The target is a polymerase beta nucleotidyltransferase domain-containing protein from Treponema: MMAFGLTLKQEKIINEIFSKYSQIKKVVVYGSRAKGNFQEGSDIDLTIIEEEIPSSVLLELVNDFDDSLLPIKVDISIFSKLTNQDLIDHIKRVGQVFYQK

The starting design is a 76-residue minibinder: MPKRRMTEAEVERLAELLVKLADYRKIDHEQGRSRLEVIAEVAANAIEEDGFEVDENLEAVMRRYRELMREKRARQ

Co-folded model of the target and the binder:
Amino acid sequence: MMAFGLTLKQEKIINEIFSKYSQIKKVVVYGSRAKGNFQEGSDIDLTIIEEEIPSSVLLELVNDFDDSLLPIKVDISIFSKLTNQDLIDHIKRVGQVFYQK
Amino acid sequence: MPKRRMTEAEVERLAELLVKLADYRKIDHEQGRSRLEVIAEVAANAIEEDGFEVDENLEAVMRRYRELMREKRARQ
């Protein structure tokens, strides 16, 4: 179900990082990993659904991913702050729940 | 309690976190704004959230952020 081209260990690492932050309750994966057409080494594209994420939380979250030694890059955004309509429509069309508290 | 100025260590730490944020490419998702504008907004918010005075601390943090980015690019 939550493969998205990740090993079980990688998936667990990502989920454990999100679980540290009570403000983060739902995260959606989109892009090639949600569509199933990713290449080895592709970024994983994640967007946080909650609107009121403090900037300090976002910074510490990014630091956790940077320190995690994951072999893939994690691209993180806050869905409510996205303004590119094509991207918003893409997420609505192909997005899948990656993490839910 | 009156808001205080950040120490040099606090400025350095926030600037380092901002450099990491810039690498995560979320800037492409906030069209109509330069990378520097988005980074400055995140910095200002983080400074305020931690109870620091914003104006002078933001100047110090952004100056240090730009120095770190320049150093990073010079090593590549």

The site centers on a target helix with hydrophobic L58, L59 and V62, flanked by S55 and S56 at one end and acidic D66 and D67 at the other. Beside it run a target strand, V74 to I78, and a loop around T83. The starting binder meets this surface with its first two helices and the loop between them. All structures and verdicts on binding here come from computation, not measurement.

## Mutant 1: D23E, A46T

Swapping in D23E and A46T makes the binder rank worse than the start. In helix 1, D23 makes a backbone hydrogen bond to target K73, whereas E23 loses it and sits near the like charge of target D66. In helix 2, T46 rests against target S56 and L59, which alanine only grazes. Charge repulsion may outweigh that added packing, though the swaps are not tested separately.

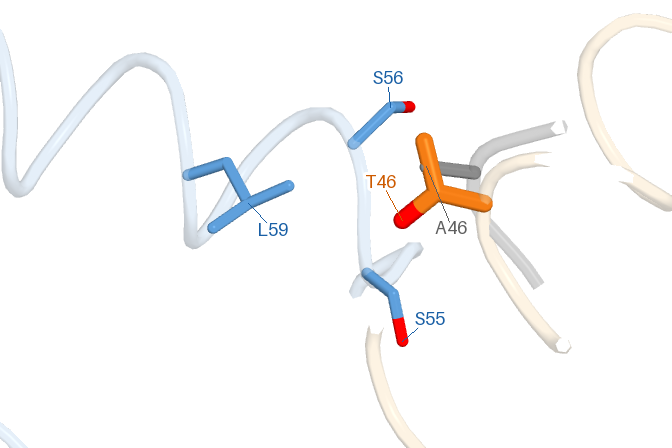
A46T beside target S55, S56 and L59, with the old side chain in gray, the new one in orange and target residues in blue. In every panel, a dashed line is a polar contact in that particular model; the discussion ignores those that don't recur across predictions.

## Mutant 2: L18V, L21K, R25K, E30R

The combination of L18V, L21K, R25K and E30R ranks far worse than the start. No reliable complex is predicted, so only the old contacts offer clues. Both binder leucines lie against target L59, and L21 also meets target L58, while R25 and E30 are peripheral. Placing a charged lysine on that hydrophobic patch is a likely cost.

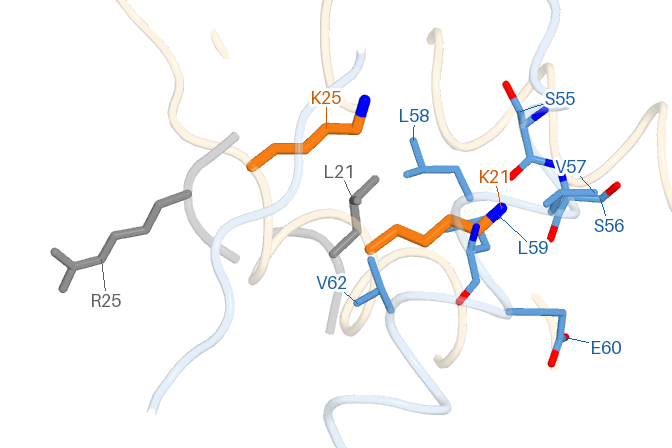
L21K and R25K, overlaid on the earlier pose, with target S55 through E60 and V62.

## Mutant 3: L18W, Y24V, K26M, Q31E

Together, L18W, Y24V, K26M and Q31E are computed to be highly unfavorable relative to the start, and the binder finds no convincing placement. Its original Y24 spans target V62, F65, D66 and V74, a surface valine is probably too small to cover. Tryptophan may also be too bulky beside target L59.

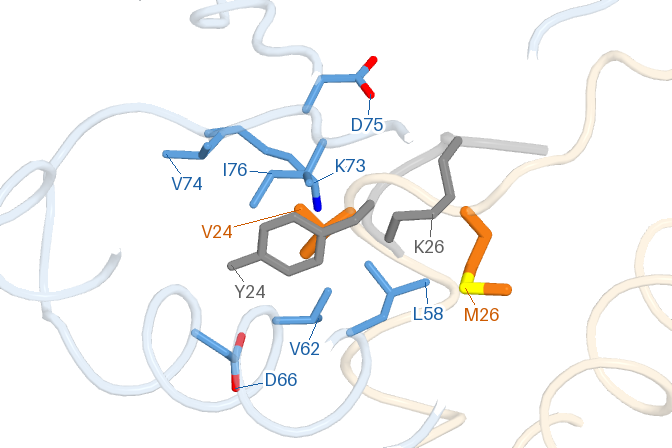
Y24V and K26M on the earlier pose, near target L58, V62, D66 and K73 through I76.

## Mutant 4: L21F, Y24F, V42A, A46G

With L21F, Y24F, V42A and A46G, the design ranks far worse than the start. Its docking is uncertain, and any of the swaps could contribute. They enlarge the side chain on target L58 and L59, remove the tyrosine hydroxyl, trim another contact with target L59, and put a flexible glycine into helix 2.

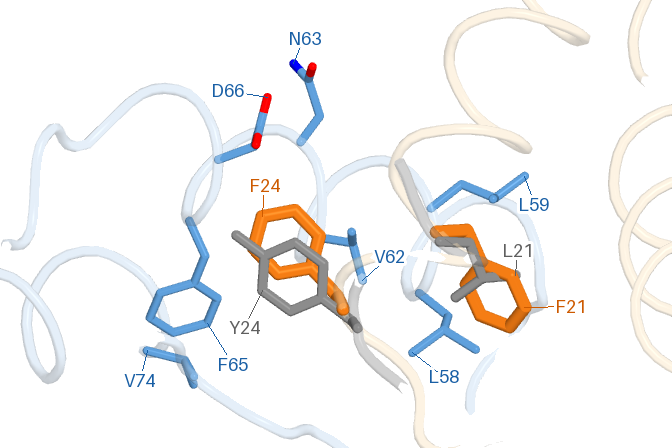
Y24F and L21F superposed on the earlier pose, with target residues including L58, L59, V62 and D66.

## Mutant 5: V11I, I27P, I47L, A60K

The mutant carrying V11I, I27P, I47L and A60K ranks better than the start and becomes the best design so far. None of these positions holds a steady target contact, before or after. Elsewhere, binder Y24 gains a hydrogen bond to target D66 and a backbone pairing with target I76, and K26 settles against target D43. Proline may stiffen the loop in a useful shape, but the effect appears indirect and cannot be assigned to one swap. All four carry forward.

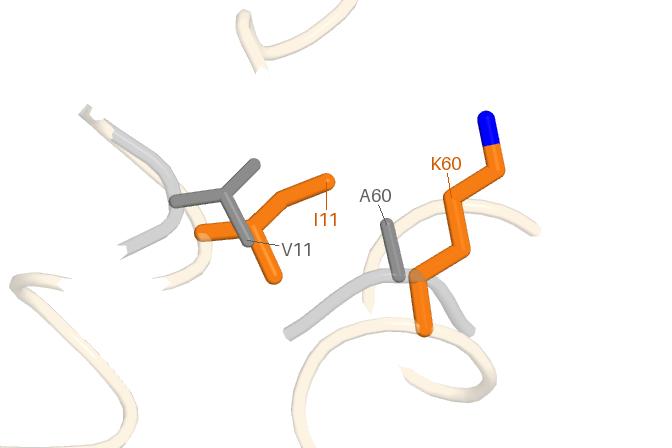
V11I and A60K, with no target residue near enough to draw.

## Mutant 6: K26Y, E49L

Adding K26Y and E49L ranks far worse than the best design so far and leaves no dependable pose. Before the swaps, K26 forms salt bridges with target D43 and D45, while E49 hydrogen-bonds to the backbone of target S55 and S56. A carboxylate suits the exposed amides at the start of a helix, and leucine cannot satisfy them. Either lost charge could matter.

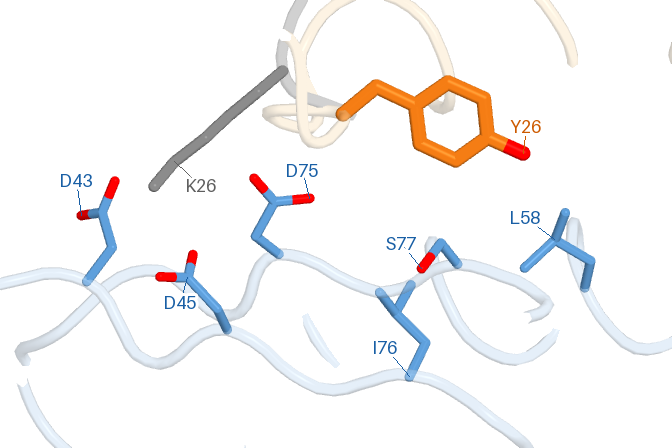
K26Y among target D43, D45, L58 and D75 through S77.

## Mutant 7: R25W, V42M

R25W with V42M ranks about level with the best design so far, and neither is kept. W25 finds no lasting contact. The longer M42 shifts from target L59 to S55 and L58, and binder N45 gains a hydrogen bond to target S55. Losses in helix 1, including the bond from Y24 to target D66, may cancel these gains.

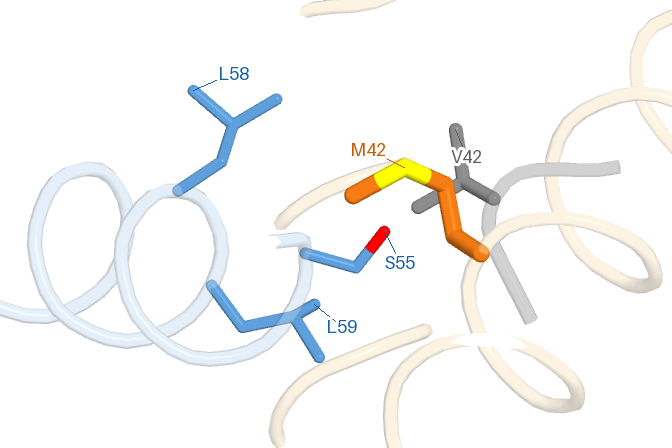
V42M next to target S55, L58 and L59.

## Mutant 8: L17M, H29I, E30Q, V42L

The set L17M, H29I, E30Q and V42L is computed to be strongly unfavorable against the best design so far. Binder H29 hydrogen-bonds to target Y30 and D75 and leans on target L82 and L87, and isoleucine keeps none of this. L42 leaves target L59, although M17 still reaches it. Binder Y24 also loses its packing on target F65 and its bond to target D66, so the damage seems spread across the interface.

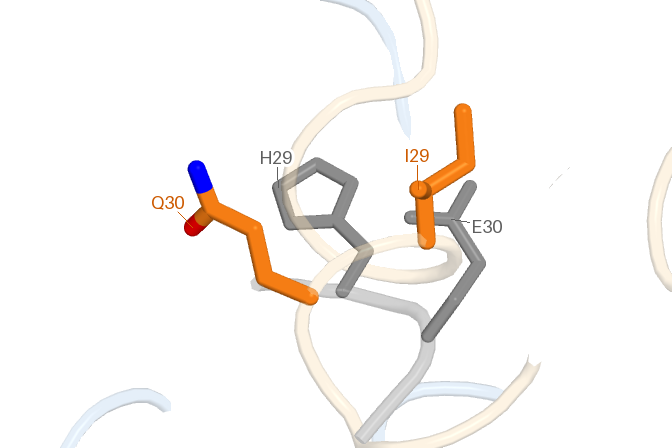
H29I and E30Q, with the old binder laid over the new pose and no target residue close enough to show.

## Mutant 9: L18F, N45H

Pairing L18F with N45H ranks far worse than the best design so far. The prediction settles on no trustworthy arrangement. Rings might crowd target L59, where L18 rests, or target S55, which N45 only brushes, but those modest contacts do not explain so large a drop.

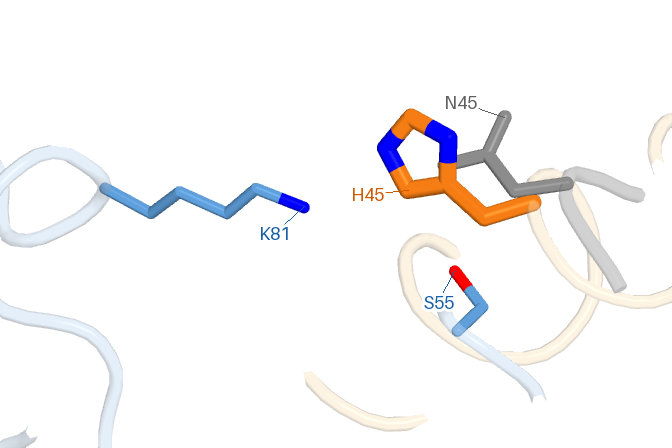
N45H with target S55 and K81.

## Mutant 10: L17N, L21V, D28L, D50S

L17N, L21V, D28L and D50S give a design that ranks far worse than the best so far, with its position on the target unresolved. Between them, binder L17 and L21 cover target L58, L59 and N63. A polar asparagine and a shorter valine would plausibly thin that hydrophobic cover. D28L also alters a loop residue that makes a backbone hydrogen bond to target N84.

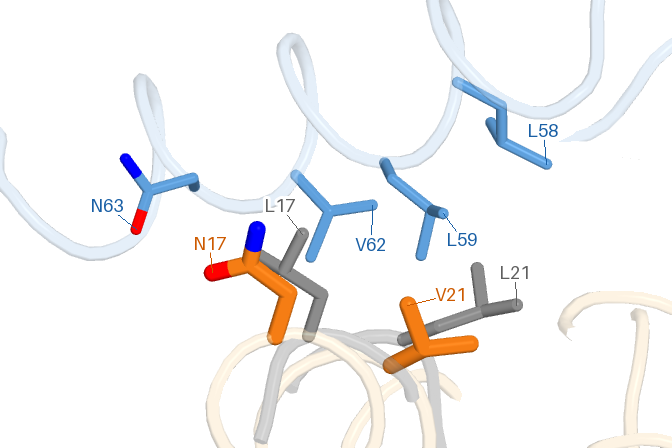
L21V and L17N facing target L58, L59, V62 and N63.

## Mutant 11: R25Y, A46V

R25Y and A46V together are computed to be favorable, and both join the best design so far. Where R25 only skims the target strand, Y25 lies against target L58 and S77. V46 turns alanine's glancing contact into packing on target S55 and L59. Both seem to fill space at the edge of the hydrophobic patch, though their shares cannot be separated.

The binder loop also changes partners. K26 gives up its salt bridge to target D43 and pairs backbone to backbone with target I76, while D28 gains hydrogen bonds to target T83.

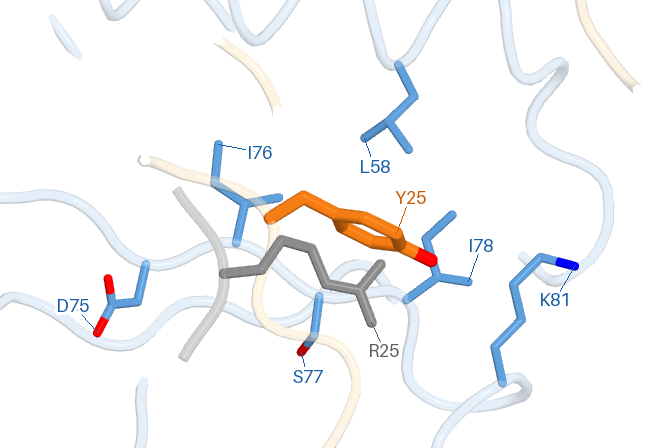
R25Y with target L58, D75 through I78, and K81.

## Mutant 12: L21I, Y25F, K26R, E49D

Introducing L21I, Y25F, K26R and E49D makes the design rank far worse than the best so far. Each swap is chemically conservative, yet no credible complex emerges, which suggests that shape and reach matter. Aspartate may fall short of the backbone of target S55 and S56, and beta-branched isoleucine may fit target L58, L59 and V62 less well than leucine.

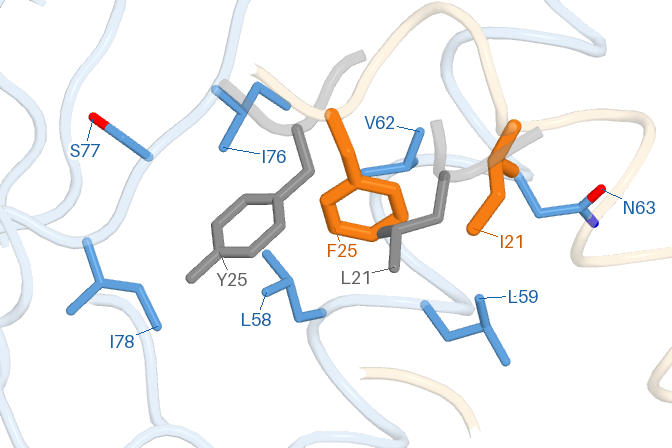
L21I and Y25F placed on the earlier pose, beside target L58, L59, V62, N63 and I76 through I78.

## Mutant 13: L14K, K20R

The L14K and K20R mutant ranks worse than the best design so far. R20 preserves lysine's hydrogen bond to target N63 and its salt bridges to target D66 and D67, so those contacts do not explain the decline. K14 loses a faint touch on target L59, and binder V42 also comes off that residue. Perhaps L14 supports the packing there.

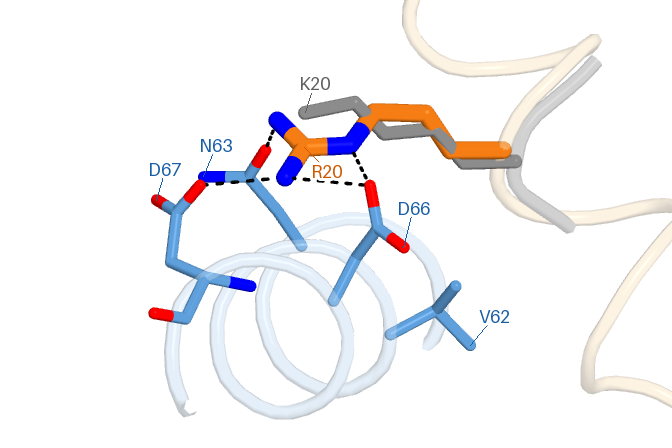
K20R alongside target V62, N63, D66 and D67.

## Mutant 14: A43G, D50L

A43G plus D50L is computed to be roughly neutral, so the best design so far stands. Binder position 43 has no steady target contact in either form, and L50 gives up only a marginal one with target S56. Neither position appears to contribute much to the interface.

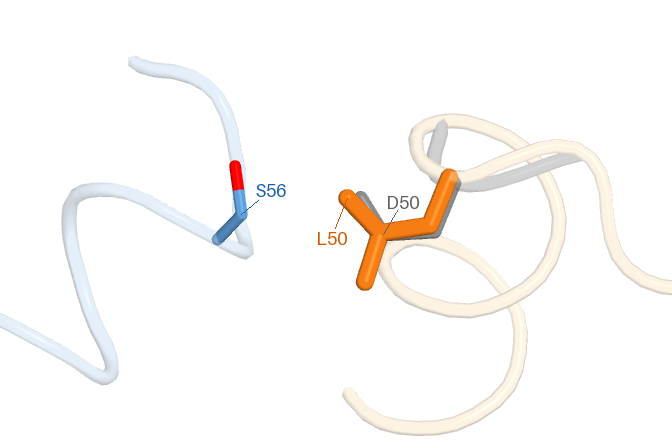
D50L near target S56.

## Mutant 15: Q31E, D50L

Combining Q31E with D50L leaves the ranking essentially unchanged, and the pair is not carried forward. E31 rests on target T83, which glutamine only grazes, while L50 again has no steady partner. The extra contact at the rim brings no evident benefit.

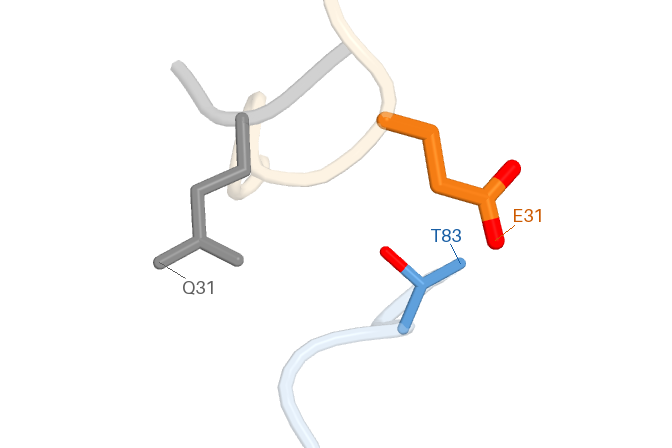
Q31E and target T83, with the old binder overlaid on the new pose.

## Mutant 16: L17I, L18F, Y24F, K26Y

As a group, L17I, L18F, Y24F and K26Y are computed to be very unfavorable next to the best design so far. No reliable pose remains to inspect. Phenylalanine lacks the hydroxyl that Y24 can offer target D66, tyrosine adds bulk where K26 meets the target strand, and the other swaps reshape the surface facing target L59. Any of these could be responsible.

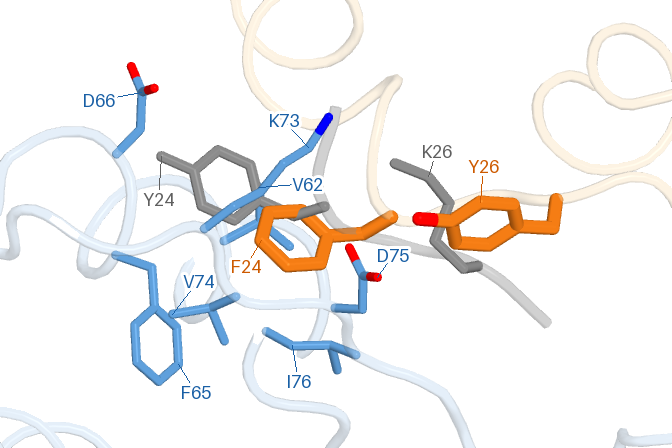
Y24F and K26Y mapped onto the earlier pose, with target V62, F65, D66 and K73 through I76.

## Mutant 17: L18F, D28E

With L18F and D28E, the binder ranks worse than the best design so far. F18 makes fuller contact with target L59, but binder V42 loses its own contact there. E28 drops the hydrogen bonds that aspartate makes to target T83, and the backbone pairing of K26 with target I76 also goes. The longer acid may unsettle the loop, the ring may displace V42, or both.

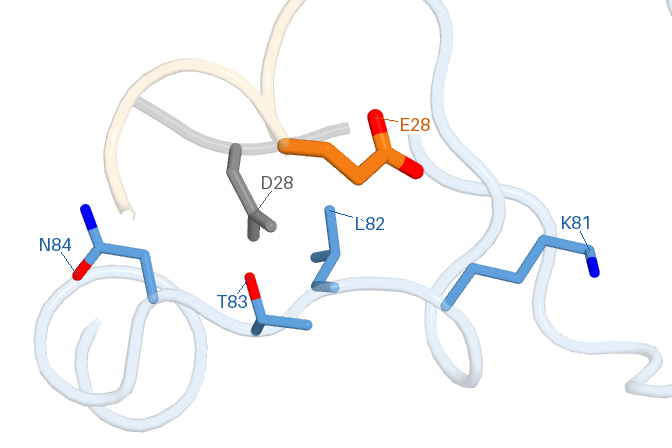
D28E beside target K81, L82, T83 and N84.

## Mutant 18: L17F, P27R, E49K, D50A

The swaps L17F, P27R, E49K and D50A rank far worse than the best design so far and yield no well-defined complex. E49K is a plausible cause, since lysine's side chain cannot accept hydrogen bonds from the backbone of target S55 and S56. Losing the loop proline and adding a ring beside target L59 may compound the problem.

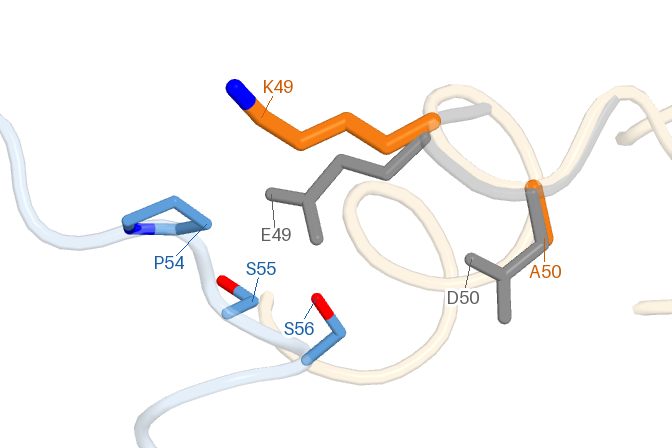
E49K and D50A set on the earlier pose, with target P54, S55 and S56.

## The resulting design

The best design overall is mutant 11, which carries V11I, R25Y, I27P, A46V, I47L and A60K. It ranks far better than the start, and its interface is predicted with confidence.

Its sequence is: MPKRRMTEAEIERLAELLVKLADYYKPDHEQGRSRLEVIAEVAANVLEEDGFEVDENLEKVMRRYRELMREKRARQ

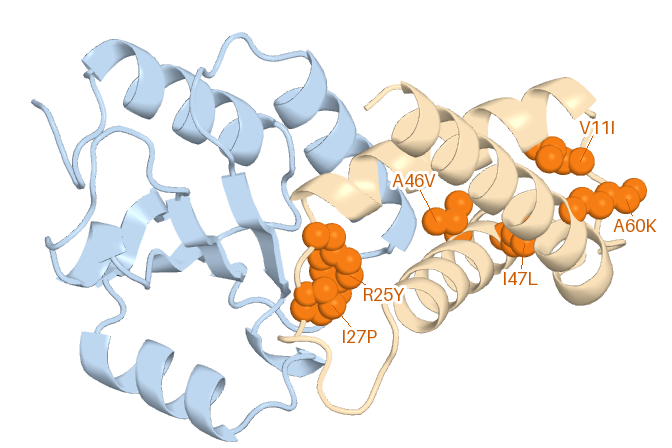
The whole final complex, with the target in pale blue, the binder in pale orange and side chains that differ from the start as orange spheres.

## What this target wants

The predictions favor hydrophobic cover over target L58, L59 and V62, supplied by leucines at binder positions 17 and 21 and valines at 42 and 46. Tyrosines at binder positions 24 and 25 extend that cover from the target's helix to its strand.

Around this center, they favor well-placed polar groups. Binder K20 meets the acidic target pair D66 and D67, where arginine makes the same contacts. E49 caps the start of the target helix, N45 bonds to target S55, and the short acid D28 holds target T83. The backbones of Y24 and K26 pair with target I76, possibly helped by the binder's P27.

Binder positions 31, 43 and 50 tolerate some change. Because every mutant combines swaps, warnings about single residues remain inferences. Still, the predictions argue against charged or polar replacements for the helix 1 leucines, extra bulk at binder position 18, reshaping L21 or Y24, lengthening D28, and shortening, neutralizing or reversing the charge of E49.